# An antibody meets a cupredoxin-like domain

The target is an EfeO-type cupredoxin-like domain-containing protein from Bacteroidota, possibly just one domain of it: MACTSQKDSNKETQEAVHTATTQKVVIENMQFNPGQVTLMPGDTVLFINKDIVAHNVTEENKAWASPNLPANQEFKIKVDTSFNYFCSLHPVMKGKVIVEN

The starting binder is an antibody Fv: VH: DVQLQESGPSLVKPSQTLSLTCSVTGDSITKDLWSWIRKFPGNRLEYMGYVDPDGRTLYNPSLKSRISITRDTSKNQYYLDLNSVTTEDTATYYCANLNRDYWGQGTLVTVSA VL: DIVLTQSPATLSVTPGNSVSLSCRASQSVKNSLHWYQQKSHESPRLLIKFASERLSGIPSRFSGSGSGTDFTLSINSVETEDFGMYFCQQVWSDVLTFGGGTKLEIK

Predicted structure:
């Protein structure tokens, strides 16, 4: 019983593989859209700024931040743990990444 | 159905303050960006600035300390004050939400002695 | 400031012919450039976002192309309702700027 996939007998041999995915967050109308995404460790979030002003993605404790993103520019981040974030240029703009197994 | 409507004087004397109101119906000015733009004689457009959901502003540096954009969220209105005007400030003034392409009809303000 | 230079200043065209309007930026704005139409006594109307993304409800005869510093708005088979002013606008910088405009008029 050393495998993490072993819960119920034999059929879970097909369940262990997660192919990394990319989830998109569109920055538009002074919002992150969607405001919350749920994904698995190793997945990527792609932020794209569709507003006419610059925005950024700043971790809630400022442990890291994207560069300022002019209109139509992108920022990708591979995620292993959940975090909240905001735009430091417009702090009312908040979002959340939830990482689940 | 979102509508923006500018109101204010059509004539202002040099050295005075140009003051305009944008009345917004059908959407809340507490969300998104709300801007002022002007069109000079000769069809040149100038972006003047915006107010954001936090009430913060961004102004065109060419207007520097002359411009103020404020809002009254209880009336769903936002305002333009342009100080120390000259005849070069004669233009049609528009309020707008550029992200959603909402524009007022525009109001001509003439600066003349 | 990022200067946008539009040419020609005036473009006379017979309806049914195709035209191209030019916008050149003083520095790269990548694809952060919009196109507006403004008819007489109307407010501007957004046609194209981000160089080439036509808005819903804009006729397919309008198209945008280019990136960096050189941009083009193309109108295939101009119709009589297309006459008016056309402006480019850069949204790369927070200090938004517009081009000087091209007047499209009937020949």
């Amino acid at each position: 019983m050393a495998c993490t996939s072993q819960k119920d007998s034999n059929k879970e041999t097909q369940e262990a593989v997660h192919t990394a995915t990319t989830q998109k967050v569109v920055i538009e109308n002074m919002q992150f859209n969607p405001g919350q995404v749920t994904l698995m460790p190793g997945d990527t979030v792609l932020f794209i700024n569709k507003d006419i002003v610059a925005h950024n993605v700043t971790e809630e404790n400022k442990a890291w931040a994207s560069p300022n993103l002019p209109a139509n520019q992108e920022f990708k981040i591979k995620v292993d743990t959940s975090f909240n974030y905001f735009c430091s240029l417009h702090p009312v703009m908040k979002g959340k990444v939830i990482v689940e197994n | 159905d979102v509508q923006l409507q500018e109101s204010g004087p059509s004539l202002v004397k040099p050295s005075q303050t140009l003051s305009l109101t944008c009345s917004v119906t059908g959407d809340s000015i507490t969300k998104d960006l709300w801007s002022w733009i002007r069109k000079f004689p000769g069809n040149r457009l100038e972006y003047m600035g915006y107010v954001d959901p936090d009430g913060r502003t961004l102004y065109n540096p060419s207007l520097k300390s002359r411009i103020s954009i404020t809002r009254d969220t209880s009336k769903n209105q936002y305002y333009l004050d342009l100080n120390s005007v000259t005849t070069e400030d004669t233009a049609t003034y528009y309020c707008a939400n550029l992200n959603r392409d909402y524009w007022g009809q525009g109001t001509l303000v003439t600066v003349s002695a | 400031d990022i200067v946008l230079t539009q040419s020609p200043a005036t473009l006379s065209v017979t309806p049914g012919n195709s035209v191209s309007l030019s916008c050149r930026a003083s520095q790269s704005v990548k694809n952060s450039l919009h196109w507006y139409q403004q008819k007489s006594h109307e407010s501007p109307r957004l046609l194209i976002k981000f160089a080439s993304e036509r808005l819903s409800g804009i006729p397919s005869r309008f198209s945008g192309s280019g990136s960096g510093t050189d941009f083009t708005l193309s109108i295939n088979s101009v119709e009589t309702e297309d006459f008016g002013m056309y402006f480019c606008q850069q949204v790369w910088s927070d200090v938004l700027t517009f081009g000087g405009g091209t007047k499209l008029e009937i020949k």

The site is mostly loops. Target residues Met30, Ile52, Val53 and Val92 offer hydrophobic surface, surrounded by polar Asn29, Gln31 and Asn72, acidic Glu28 and Asp51, and basic Lys50. Every structure and binding effect here comes from computation, with nothing measured.

H: and L: mark the antibody's heavy and light chains, each numbered sequentially, and residues without a prefix belong to the target. Each mutant is built on and compared with the template, the best design up to that point.

## Around Ile52 and Asn29

The first mutant pairs H:p.Leu98Tyr with L:p.Phe50His. H:Leu98, in CDR-H3, rests against Ile52, while L:Phe50, in CDR-L2, lies across Lys50, Ala71 and Asn72. In this variant, the predicted interaction with the target is greatly weakened, and the template stays. No reliable binding pose emerges. Both changes make a hydrophobic contact more polar, which may be the trouble, but their effects can't be separated.

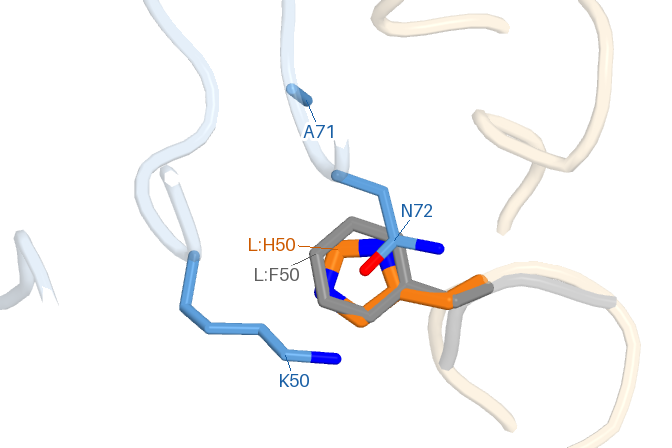
L:p.Phe50His, laid onto the template's pose near Lys50, Ala71 and Asn72, with the old side chain gray, the new one orange and target residues blue. Throughout, dashed lines are the polar contacts of just the one model drawn; the text goes by what most predictions agree on, which may be fewer bonds.

Let's talk about H:p.Asp32Arg. This CDR-H1 aspartate touches Asn29 and sits close to another negative charge, Asp51. The change helps predicted binding and enters the template. The arginine keeps the Asn29 contact and hydrogen-bonds to Gln31, while H:Asp54 gains contact with His90 and H:Arg100 with Asn29. A long hydrogen-bond donor probably suits these amides, and the repulsion from Asp51 is gone too.

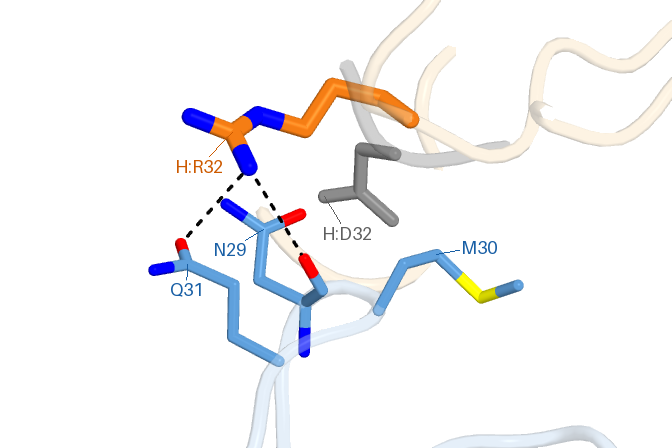
H:p.Asp32Arg beside Asn29, Met30 and Gln31.

Next door, H:p.Leu33Tyr replaces a leucine nestled against Met30 and Val53. For this variant, predicted affinity falls relative to the template, so leucine stays. The tyrosine touches Met30 and Ile52, and H:Asn99 gains a hydrogen bond to Asn29. However, H:Arg32 loses Asn29 and Gln31, and H:Asp54 loses His90. The larger ring seems to push its neighbors out of place.

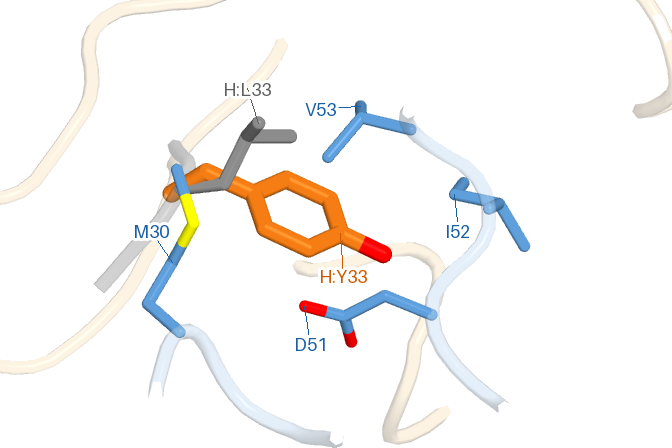
H:p.Leu33Tyr with Met30, Asp51, Ile52 and Val53.

## The rim and the light-chain loops

H:p.Asn97Thr and L:p.Lys30Asp alter residues that only graze Asn29 and Gln73, respectively. The model suggests that the pair leaves affinity far lower than before, and neither is kept. There is no dependable pose to inspect, and such faint original contacts don't explain so large a loss.

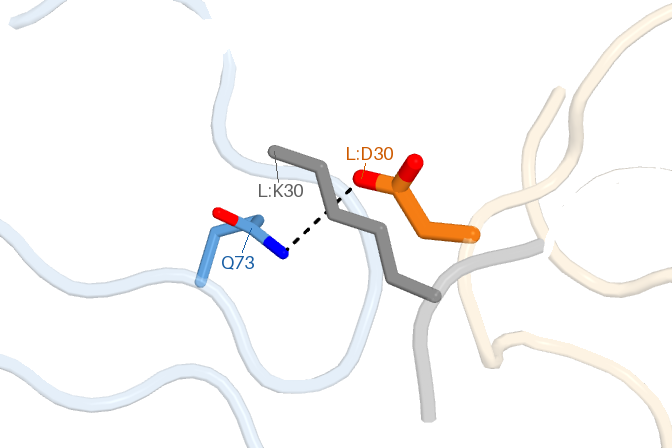
L:p.Lys30Asp near Gln73.

The next mutant combines L:p.Asn31Ser, at a CDR-L1 position that now just brushes Asn72, with L:p.Leu96Phe, where CDR-L3 meets Ile52. The computed interaction is strengthened, and both changes carry forward. The serine still brushes Asn72 and the phenylalanine still meets Ile52, although H:Asp54 slips away from His90 and Val92, and H:Arg56 from Pro91. A broader hydrophobic side chain may cover Ile52 better, but either change could be responsible.

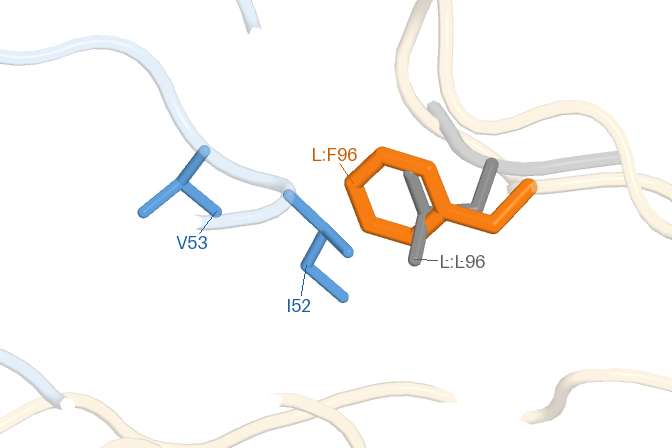
L:p.Leu96Phe next to Ile52 and Val53.

Consider H:p.Lys31Arg, at a CDR-H1 lysine that skims Asn29 and Met30. It makes no real difference to predicted binding, so the template keeps lysine. The arginine reaches Val92, but exchanging one long, positive side chain for another at the rim apparently adds little.

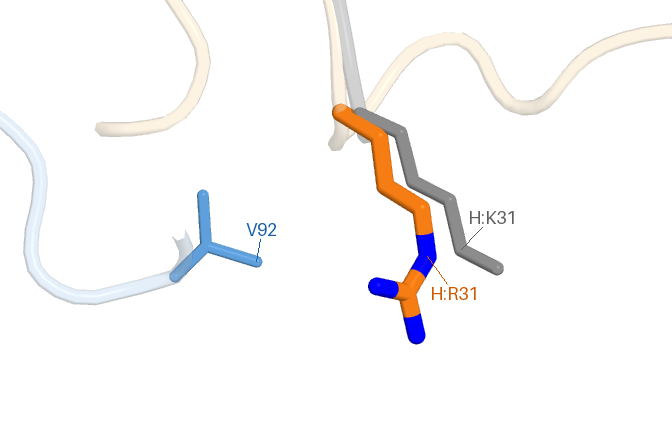
H:p.Lys31Arg and Val92.

H:p.Asp54Asn comes together with L:p.Trp92Gln. The CDR-H2 aspartate hovers at the loop from Leu89 to Val92, and the CDR-L3 tryptophan lightly touches Pro70 and Gln73. Predicted affinity rises, making this the new template. H:Asn54 hydrogen-bonds to the Leu89 backbone, and L:Gln92 has no lasting target contact. Elsewhere, H:Arg32 loses its bond to Gln31 and H:Asp52 its contact with His90. Unlike aspartate, asparagine can donate to a backbone carbonyl, a plausible benefit, though removing the tryptophan may also matter.

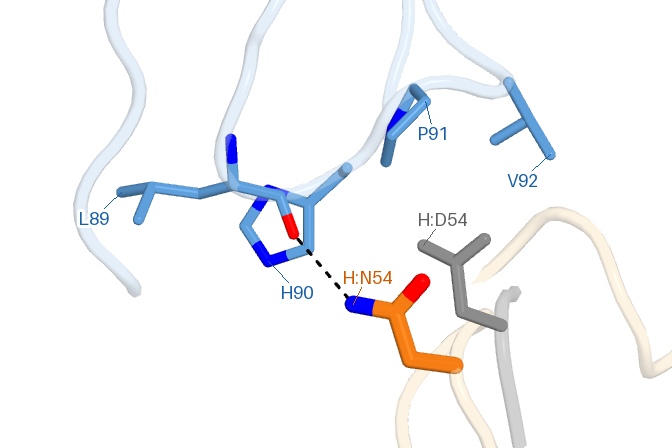
H:p.Asp54Asn beside Leu89, His90, Pro91 and Val92.

L:p.Ser32Ala removes the hydroxyl from a CDR-L1 serine that by now makes only glancing contact with Ala71 and Asn72. The model puts affinity higher than before, and alanine joins the template. It makes no consistent contact with the target, so the contacts don't account for the gain. Perhaps a poorly paired hydroxyl costs more to shield from water than it returns.

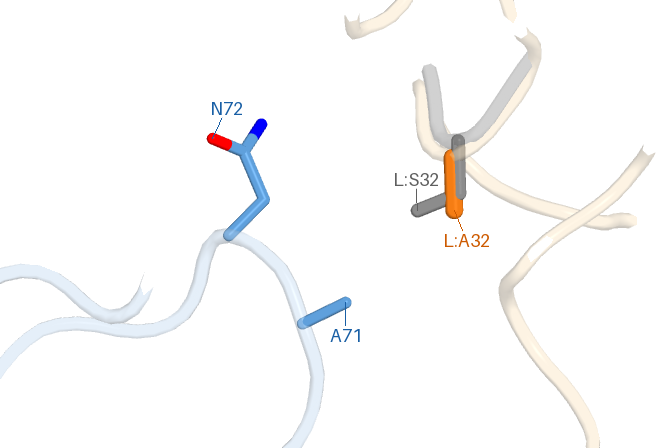
L:p.Ser32Ala near Ala71 and Asn72.

## CDR-H1 and the Asp51–Ile52 loop

H:p.Arg32Ser and L:p.Phe96Ser shrink two side chains at once. The arginine now hydrogen-bonds to the Asn29 backbone and leans on Asn29 and Gln31, while the phenylalanine covers Ile52. The modelled interaction is much weaker, and the pair is dropped. H:Ser32 scarcely reaches Asn29, and L:Ser96 has no stable contact. H:Leu33 loses Ile52, and the hydrogen bonds from H:Asn54 to Leu89 and H:Asn97 to Asn29 disappear. New contacts from L:Lys30 to Gln73 and L:Val91 to Ala71 evidently don't compensate. Either serine, or both, may be too short for the job.

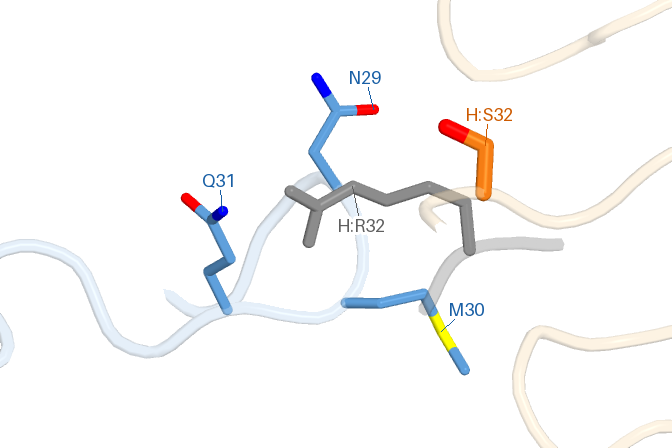
H:p.Arg32Ser with Asn29, Met30 and Gln31.

Now take H:p.Arg32Asp with H:p.Asn54Asp, restoring the starting aspartates where the template bonds to the backbones of Asn29 and Leu89. The pair badly hurts predicted binding and is not kept. H:Asp32 touches Asn29 and Met30, close to Asp51 again, and H:Asp54 touches Val92. Both backbone bonds go, as does the bond from H:Asn97 to Asn29, although L:Ser31 gains a bond to Asn72 and L:Phe96 reaches Val53. Lost donors and renewed repulsion are likely causes, in unknown proportions.

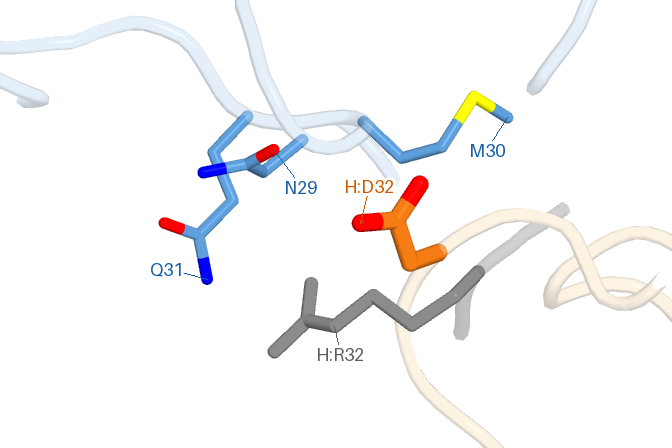
H:p.Arg32Asp by Asn29, Met30 and Gln31.

H:p.Asn99Ile replaces a CDR-H3 asparagine that hydrogen-bonds to Asp51 and the Ile52 backbone. Predicted affinity stays about level, and the template is unchanged. The isoleucine settles against Glu28 and Asn29, while H:Lys31 gains Val92 and H:Leu33 loses Ile52. The new packing may roughly offset the lost hydrogen bonds.

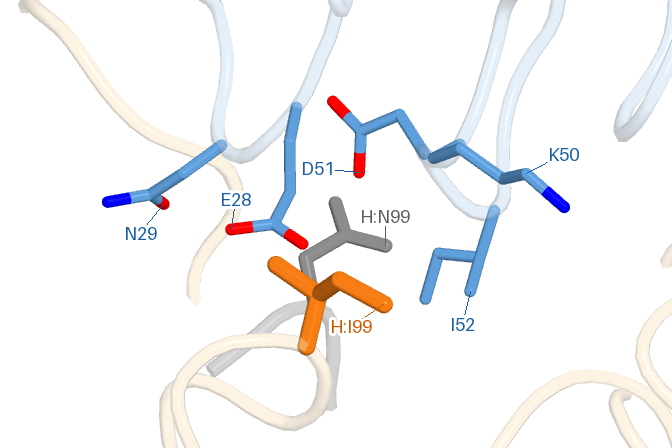
H:p.Asn99Ile among Glu28, Asn29, Lys50, Asp51 and Ile52.

L:p.Phe96Glu puts an acid in place of the ring that covers Ile52. The model leaves affinity far lower than before, so phenylalanine stays. The glutamate still touches Ile52, which shows that contact alone says little. A carboxylate pressed against a hydrophobic side chain probably gives up water without finding a polar partner.

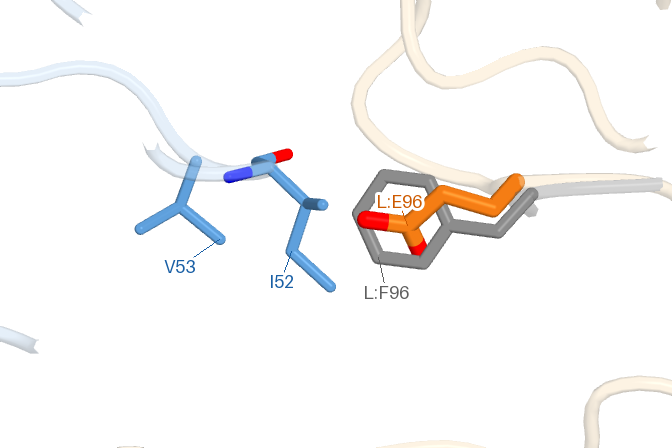
L:p.Phe96Glu next to Ile52 and Val53.

## The Lys50 and Asn29 flanks

L:p.Phe50Tyr adds a hydroxyl to the ring lying over Lys50, Ala71 and Asn72. The predicted interaction is essentially preserved, and the template retains phenylalanine. Tyrosine keeps that packing and hydrogen-bonds to the backbones of Lys50 and Asp51. Those bonds may merely replace ones the groups would make with water.

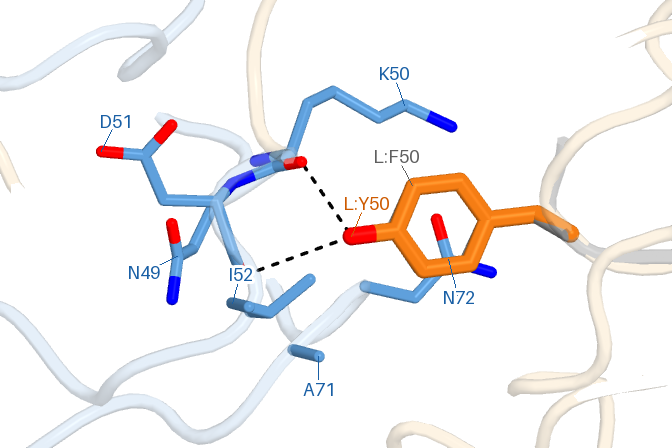
L:p.Phe50Tyr with Asn49, Lys50, Asp51, Ile52, Ala71 and Asn72.

Let's look at H:p.Arg32Ser alone, which removes the arginine that engages Asn29 and Gln31. It sharply hurts predicted binding, and arginine stays. The serine only brushes Met30, H:Leu33 loses Ile52, and H:Asn97 loses its bond to Asn29. This change is enough for a large loss without L:p.Phe96Ser. Since serine is neutral, arginine appears to offer more than relief from repulsion: its reach and hydrogen bonding probably steady the neighboring contacts.

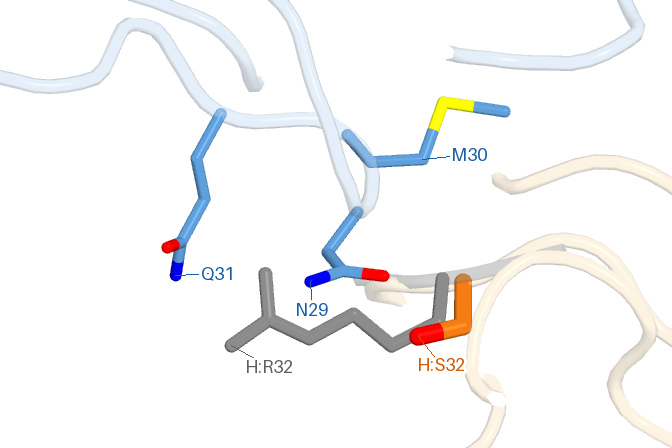
H:p.Arg32Ser near Asn29, Met30 and Gln31.

H:p.Leu98Met and L:p.Phe50Ser revisit the leucine on Ile52 and the ring across Lys50, Ala71 and Asn72. Computed affinity falls steeply, and both changes are discarded. The model finds no trustworthy pose. Losing the ring is a reasonable suspect, given that tyrosine is tolerated, but the more flexible methionine could also be responsible.

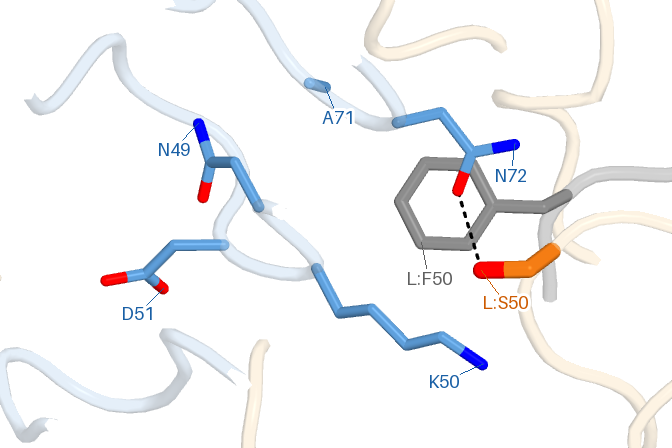
L:p.Phe50Ser with Asn49, Lys50, Asp51, Ala71 and Asn72.

H:p.Arg32Asp, this time by itself, replaces the same arginine at Asn29 and Gln31. The model suggests affinity well below the template's, so the change is dropped. Aspartate barely reaches Asn29 and Met30, and again H:Leu33 loses Ile52 and H:Asn97 its bond to Asn29. The resemblance to serine suggests that the missing long donor matters, whatever the negative charge adds.

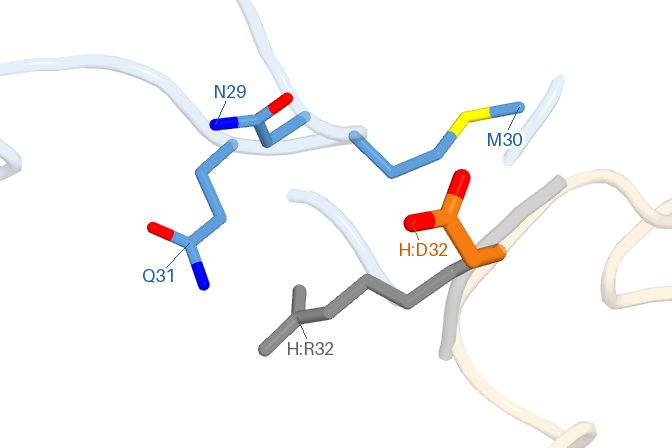
H:p.Arg32Asp alongside Asn29, Met30 and Gln31.

## Between Met30 and Asp51

H:p.Leu33Trp is paired with H:p.Asn99Thr. The leucine sits against Met30, Ile52 and Val53, and the asparagine bonds to Asp51 and the Ile52 backbone. In this variant, the predicted interaction is greatly weakened, and the template stands. Tryptophan keeps the leucine's partners and adds a hydrogen bond to Asp51. Threonine also bonds to Asp51 and touches Glu28 and Asn29, but lacks the Ile52 backbone bond. These plentiful contacts don't explain the loss. Crowding by tryptophan would fit the earlier tyrosine result, though threonine's part is unknown.

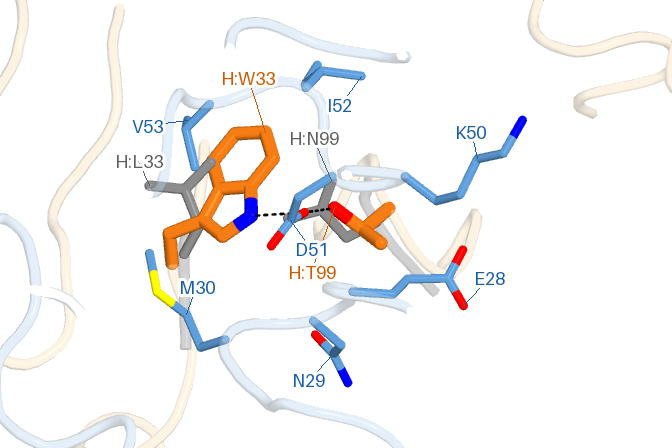
H:p.Leu33Trp and H:p.Asn99Thr among Glu28, Asn29, Met30, Lys50, Asp51, Ile52 and Val53.

## What this target wants

The best design overall is the template completed by L:p.Ser32Ala: VH: DVQLQESGPSLVKPSQTLSLTCSVTGDSITKRLWSWIRKFPGNRLEYMGYVDPNGRTLYNPSLKSRISITRDTSKNQYYLDLNSVTTEDTATYYCANLNRDYWGQGTLVTVSA VL: DIVLTQSPATLSVTPGNSVSLSCRASQSVKSALHWYQQKSHESPRLLIKFASERLSGIPSRFSGSGSGTDFTLSINSVETEDFGMYFCQQVQSDVFTFGGGTKLEIK

It also carries H:p.Asp32Arg, H:p.Asp54Asn, L:p.Asn31Ser, L:p.Leu96Phe and L:p.Trp92Gln. It is predicted to bind far better than the starting design, with a confidently modelled interface.

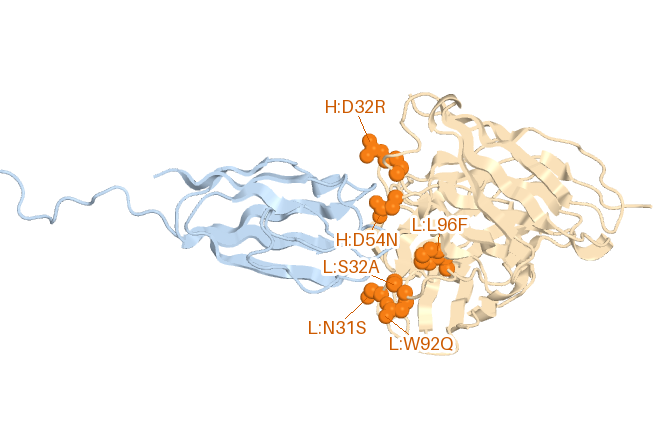
The whole final complex, with the target pale blue, the binder pale orange and side chains that differ from the start as orange spheres.

The predictions favor hydrophobic cover for Ile52, supplied by H:Leu33, H:Leu98, L:Val91 and L:Phe96, with H:Tyr50 on Val53 and H:Pro53 on Met30 and Val92. At the polar edge, they most clearly favor the long donor H:Arg32 against Asn29 and Gln31. On the other flank, phenylalanine or tyrosine serves at L:50, and small, nonpolar alanine is preferred over serine at L:32.

The best model also has H:Asn54 and H:Arg56 bonding to the Leu89 backbone, H:Asn97 bonding to Asn29, and salt bridges from L:Lys49 to Glu28 and L:Glu53 to Lys50, though none is tested alone. H:Asn99 bonds to Asp51 and Ile52, yet isoleucine does about as well there.

The predictions argue against serine or aspartate at H:32, an acid at L:96 and bulky aromatics at H:33. They also urge caution in changing H:Leu98 and L:Phe50 together, or H:Asn97 and L:Lys30. An added hydrogen bond is no guarantee of a predicted gain, especially when the change disturbs its neighbors.